The target is a DUF982 domain-containing protein from the Rhizobium/Agrobacterium group.

Target sequence: MSQHLWPTPIQFETSDGYAYSVNGPREALEALVSIFPDKFGSRYDEAVQACKAVLEGQAATDTTRSKFLSSLNENGLRVIDA

Starting nanobody, numbered sequentially along the chain: QVQLVESGGGLVQAGGSLRLSCAASGFTFSLNAMRWYRQAPGKEREWVAAIGKGGRNSYYADSVKGRFTISRDNAKNTVYLQMNSLKPEDTAVYYCNVLLLSRSGDADDYWGQGTQVTVSA

Modelled complex:
């Protein structure tokens, strides 16, 4: 089983106060779809496509971390630790 | 089966208004954010607006802010796009969209067939 992991996880919080820890593109994609409440903007779309591309073997894992951070910022989710 | 059906497109003169509707089925509508995209001839599909699952938050691309309003009616499983002060550059096919996780954990976009909006000068 291939693991796609970032060097360090990203921790973030939703407006309801729950915190999440994301270790790579798979968990990022799950968060983008299931955790993000509003799912808006071009940075959000870029993060989804980047994570999907890595999981399909079409891109490198390291491109997804910064795109996920940008999507959190665009969607107003607070980064706790990155 | 996820189904999204857009309606309300048409031909309108610049400065005019149209209201688009999207009837949704096959998923839990009230628990999912809904989005509108558009695609003009020769261009990539672009995000236009989004509305959160509770309907309290709405978001817009810069090009449509102040002119377009997204809304939803969870009782009717329907999302709307009110388009005012239309410009020729708003001419496009407009698509309703939802992004869901599959059982295998893949993220899948679901699209309607689209509805044509044509704004004449």
């Amino acid at each position: 089983m291939s693991q796609h992991l970032w060097p360090t996880p990203i921790q973030f919080e939703t407006s309801d106060g729950y915190a999440y820890s994301v270790n790579g593109p798979r968990e990022a994609l799950e968060a983008l779809v299931s955790i993000f409440p509003d799912k808006f903007g071009s940075r959000y779309d870029e993060a989804v496509q980047a994570c999907k591309a890595v999981l399909e073997g079409q891109a490198a894992t390291d491109t997804t971390r910064s795109k996920f951070l940008s999507s959190l910022n665009e969607n107003g989710l607070r980064v706790i630790d990155a | 089966q996820v189904q999204l059906v857009e309606s309300g497109g048409g031909l309108v003169q610049a400065g005019g208004s149209l209201r688009l509707s999207c009837a949704a089925s096959g998923f839990t509508f009230s628990l999912n954010a809904m989005r509108w995209y558009r695609q003009a001839p020769g261009k990539e599909r672009e995000w236009v607006a989004a509305i959160g699952k509770g309907g309290r938050n709405s978001y817009y691309a810069d090009s449509v802010k102040g002119r377009f309003t997204i809304s939803r009616d969870n009782a009717k499983n329907t999302v709307y796009l009110q388009m005012n002060s239309l410009k020729p550059e708003d001419t496009a096919v407009y698509y309703c969209n939802v992004l869901l996780l599959s059982r295998s954990g893949d993220a899948d976009d679901y699209w309607g067939q689209g509805t044509q909006v044509t704004v004449s000068a």

All structures and binding effects here are model predictions, and experiments might show something different.

If A33→D + G105→Y were built, would it beat the starting design, our first reference? The binder's A33 rests against target D38 and K39, while its G105 backbone hydrogen-bonds to target R26.

Result: Probably not; it is predicted to fall short, with no reliable pose. Aspartate may repel target D38, or tyrosine may crowd the CDR3 loop.

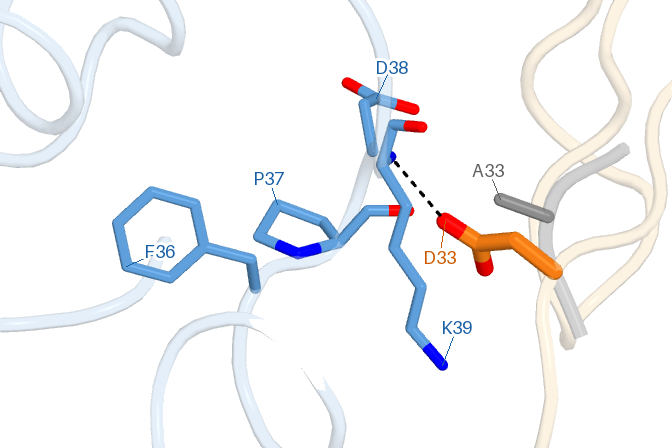
A33→D near target F36, P37, D38 and K39, with the old side chain gray, the new one orange and target residues blue. Each close-up shows one of several predicted models, with close polar atoms joined by dashes; a bond that most other predictions lack is treated as absent in the text.

How does L100→F + L101→D compare with the reference? In CDR3, L100 grazes target V33, and L101 packs against target E30 and V33.

Result: It probably outperforms the reference, and takes its place. D101 keeps the V33 contact and hydrogen-bonds to target S34, while F100 brushes target K39. The new bond may outweigh lost packing, including binder A33 on target K39 and binder L99 on target V48, though either substitution could be responsible.

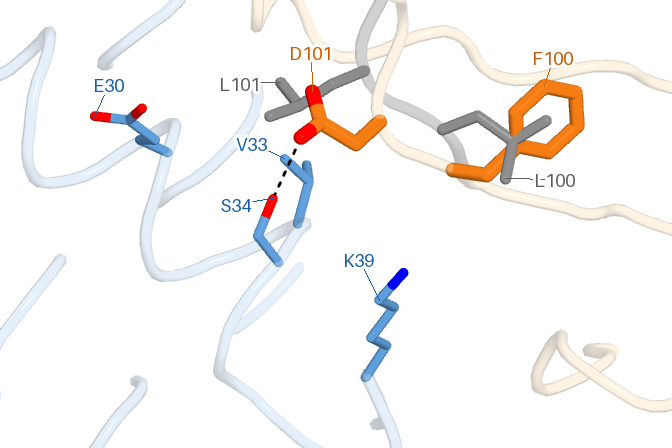
L100→F and L101→D with target E30, V33, S34 and K39.

How tightly does L99→M + A107→F bind? Binder L99 lies against target V33 and Y44, and binder A107 against L29. Their backbones hydrogen-bond to target K39 and K52, respectively.

Result: Far more weakly than the reference, by prediction, and without a convincing pose. Both substitutions preserve hydrophobicity, so shape is the likelier problem, particularly a ring replacing a methyl group.

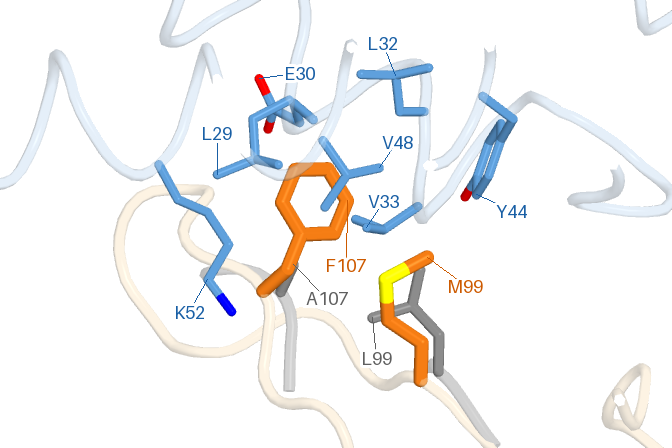
L99→M and A107→F, overlaid on the reference pose, with target L29, V33, Y44, V48 and K52 among those shown.

Would S58→T + D101→L + D109→E bind less well than the reference? Binder S58 has no lasting contact, D101 meets target V33 and S34, and D109 forms a salt bridge with target K52.

Result: No, it should bind about as well, so the reference stays. L101 packs on target E30 and V33, E109 hydrogen-bonds to target Q49 instead of K52, and T58 remains uninvolved. The binder's backbone regains its bond from G105 to target R26 but loses the one from L99 to K39. Gains and losses may cancel.

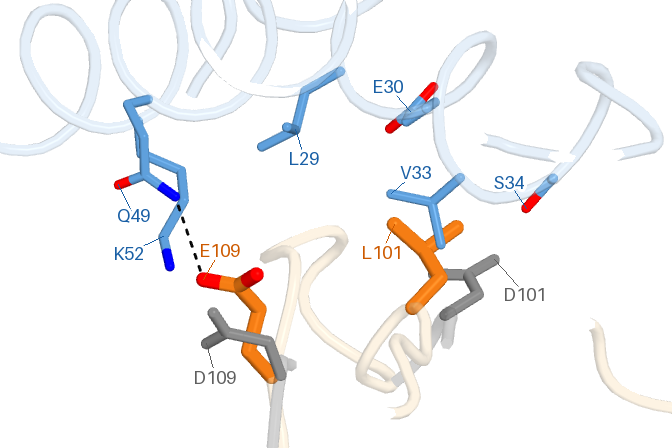
D101→L and D109→E with target L29, E30, V33, S34, Q49 and K52.

What would you expect G52→P + D106→G to do to binding? Binder G52, in CDR2, only skims target D38, and D106 skims target R26.

Result: Probably weaken it. P52 packs on target D38, G106 grazes L29, and binder L99 reaches V48 again. However, binder A33 leaves target D38, and binder R35 loses its salt bridge to target D45, plausibly the greater cost.

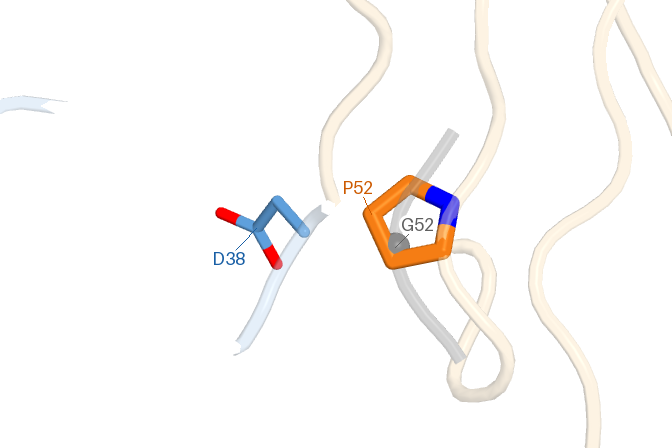
G52→P beside target D38.

Is R35→G + G105→N a better binder than the reference? In CDR1, R35 hydrogen-bonds to the target's K39 backbone and pairs with D45. Binder G105 has no stable contact in this reference.

Result: No, it is predicted to bind far worse, and no dependable pose emerges. Glycine can replace neither of arginine's interactions, although N105 may also contribute.

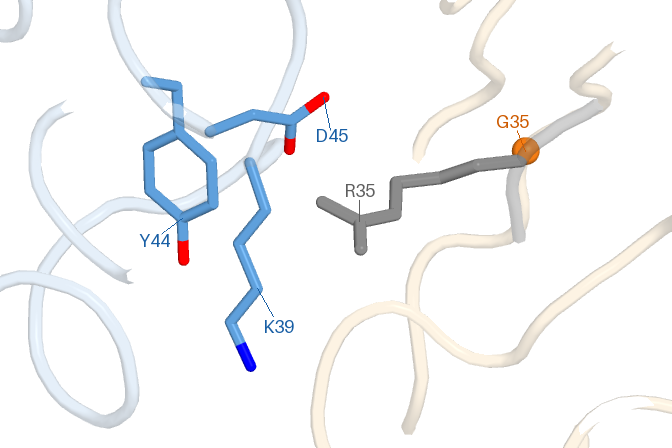
R35→G, overlaid on the reference pose, with target K39, Y44 and D45.

Would R35→K + G105→R beat the reference? The same two binder positions change, with a positive charge still at 35, where arginine links target K39 and D45.

Result: Probably not; it is expected to fall far short, its placement uncertain. Lysine may lack the reach and branched tip to hold both partners, or R105 may be repelled by target R26.

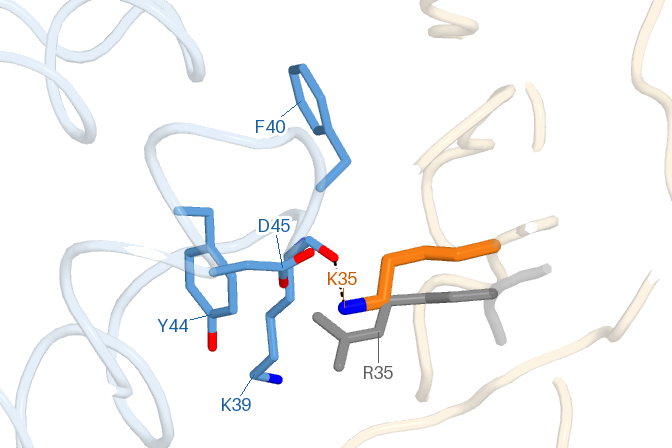
R35→K with target K39, F40, Y44 and D45.

How does A50→V + Y59→P + L99→Y compare? Binder A50 and Y59 both lean on target F40, and Y59 also packs against and hydrogen-bonds to D38. Binder L99 covers target V33 and Y44.

Result: It probably underperforms the reference by a wide margin, with no trustworthy pose. Proline removes an aromatic contact and could distort the strand, while the two larger side chains may not fit.

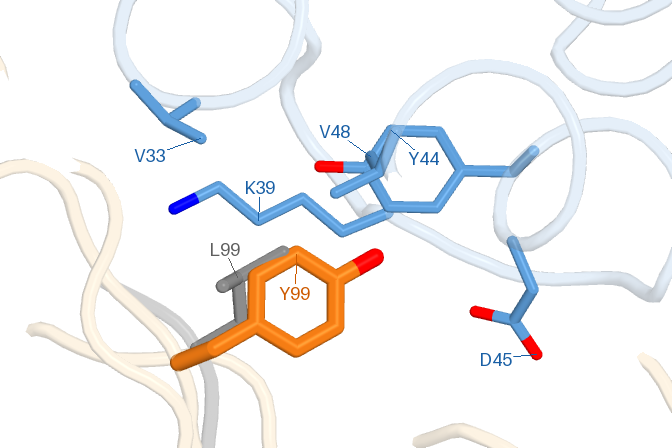
L99→Y, overlaid on the reference pose, with target V33, K39, Y44, D45 and V48.

How tightly does R35→F + A50→V + Y59→Q bind? These binder positions currently hold the target's D38–F40 loop, with R35 also reaching D45.

Result: About as tightly as the reference in the model, but in a different pose. F35 now packs on target R26, V50 on L29, and Q59 on V48 and K52. This says little about whether the original pose tolerates these substitutions, and the reference stays.

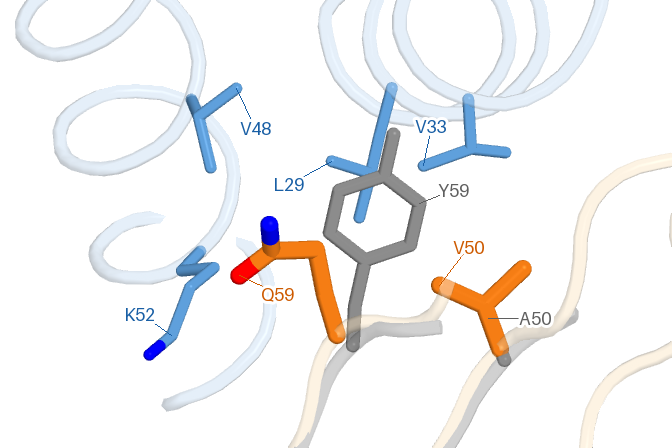
Y59→Q and A50→V with target L29, V33, V48 and K52, the old binder overlaid on the new pose.

Would K53→R + Y59→F bind less well? Binder K53 just brushes target D38, whereas Y59 hydrogen-bonds to it and packs on both D38 and F40.

Result: Yes, far less well is the prediction, and the pose is unresolved. Phenylalanine keeps the ring but drops the hydroxyl, suggesting that the hydrogen bond matters in this pose, though R53 cannot be excluded.

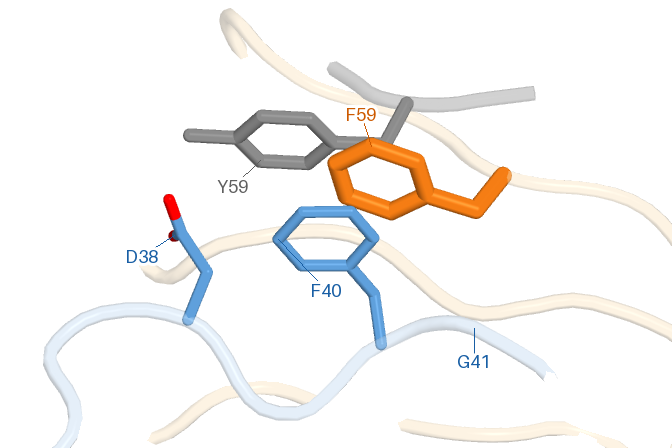
Y59→F with target D38, F40 and G41.

What should R35→S + D109→N do to binding? Binder R35 and D109 form salt bridges with target D45 and K52, respectively.

Result: Probably weaken it greatly, with no credible pose found. Both replacements are neutral, so two charge pairs disappear together, and serine is likely too short to reach the target's K39 backbone.

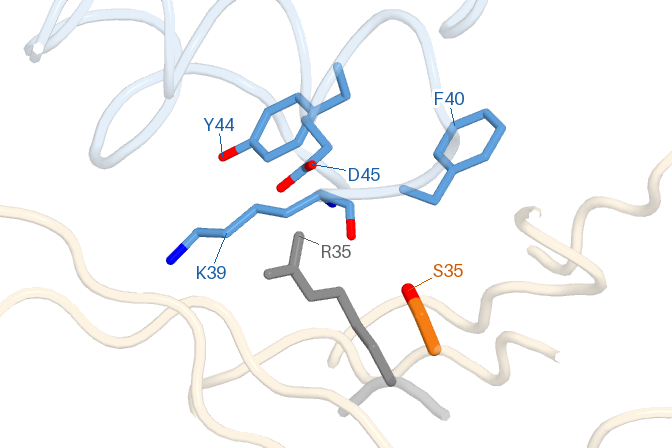
R35→S with target K39, F40, Y44 and D45.

Is G52→H + N57→K + L99→M a better binder? Binder G52 and N57 sit at the fringe of target D38, and L99 rests on target V33 and Y44.

Result: No, it is computed to be far worse, without a settled pose. Flexible methionine may fill the hydrophobic patch less well than branched leucine, but histidine could also crowd CDR2.

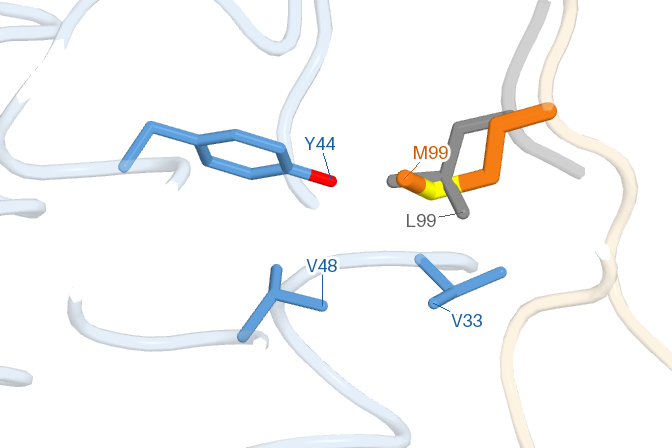
L99→M with target V33, Y44 and V48.

If A107→L + D109→N were made, would it beat the reference? Binder A107 touches target L29 and bonds to K52 through its backbone, while D109 pairs with that same lysine.

Result: Probably not; it should fall far short, and its pose is doubtful. As with phenylalanine earlier, position 107 may have too little room, and the lost charge pair could add to the damage.

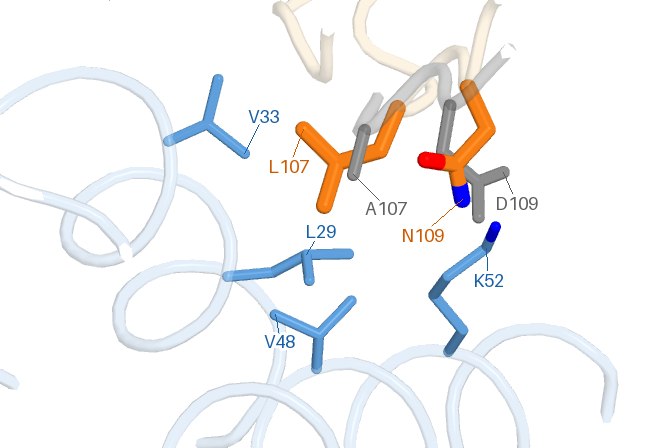
A107→L and D109→N with target L29, V33, V48 and K52.

How does G52→S + D109→L compare? Binder G52 makes glancing contact with target D38, and D109 has its salt bridge to target K52.

Result: It probably underperforms the reference. S52 still only grazes target D38, and L109 hardly reaches target Q49. The salt bridge seems to have been given up for little in return.

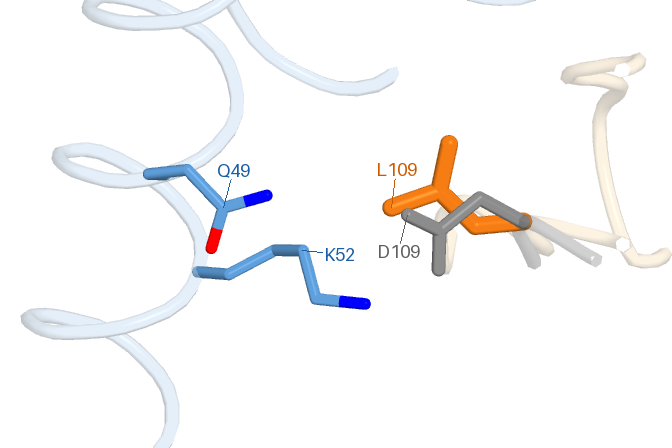
D109→L with target Q49 and K52.

How tightly does D101→L + D109→Y bind? Binder D101 contacts target V33 and S34, while D109 pairs with target K52.

Result: Much more tightly, by prediction, and it becomes the reference. Y109 hydrogen-bonds to target D45 and packs on V48, while L101 returns to target E30 and V33. Binder D106 takes over the K52 salt bridge, despite sitting near the like-charged target E56. Binder G105 regains its backbone bond to target R26, and L99 loses its bond to K39. Since L101 brought no net gain alongside T58 and E109, tyrosine is the likelier driver, though it is never tested alone.

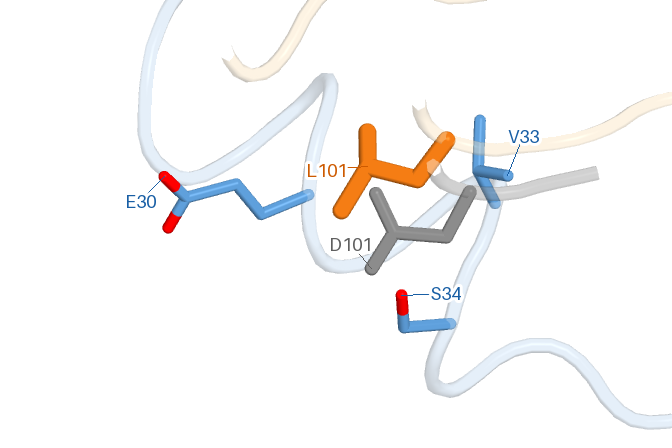
D101→L with target E30, V33 and S34.

Would A33→V + G54→S + R103→Q bind less well than this reference? Binder A33 packs on target D38, while G54 and R103 make no persistent contact.

Result: No, it is predicted to bind better, and all three substitutions are kept. Binder V33 still packs on target D38, and S54 and Q103 stay clear of the interface. The contacts do not explain the gain.

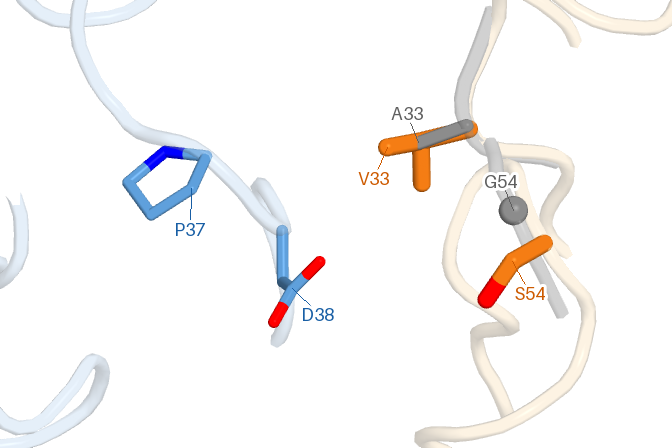
A33→V and G54→S with target P37 and D38.

That last mutant is the best overall, with a confidently modelled interface and far better predicted binding than the start. It carries A33→V + G54→S + L100→F + R103→Q + D109→Y, with position 101 back at leucine.

Final sequence: QVQLVESGGGLVQAGGSLRLSCAASGFTFSLNVMRWYRQAPGKEREWVAAIGKSGRNSYYADSVKGRFTISRDNAKNTVYLQMNSLKPEDTAVYYCNVLFLSQSGDADYYWGQGTQVTVSA

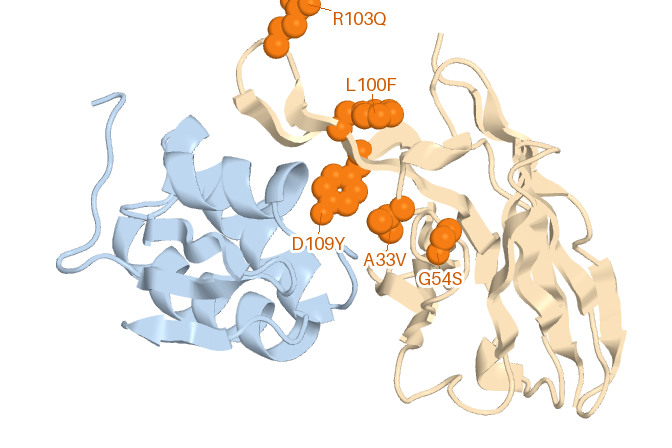
The final complex, target pale blue and binder pale orange, with side chains that differ from the start as orange spheres.

The predictions favor a binder that holds the target's D38–G41 loop and the neighboring helices together. On the loop, binder V33 and Y59 meet D38, while W47, A50 and Y59 surround F40. Binder R35 ties the target's K39 backbone to D45, which also accepts hydrogen bonds from binder Y37 and Y109.

On the helices, the models favor leucine at binder position 99 against target V33 and Y44, and tyrosine at 109, whose ring covers target V48. Leucine and aspartate both work at 101. Small residues appear to suit 105 and 107, where the backbone bonds to target R26 and K52, and binder D106 supplies an acidic partner for that lysine.

In this pose, the predictions argue against replacing binder R35, L99 or Y59, even conservatively, and against bulk at 105 or 107, an acid at 33, or losing the K52 salt bridge without compensation. Every mutant combines substitutions, so these single-position preferences remain inferences.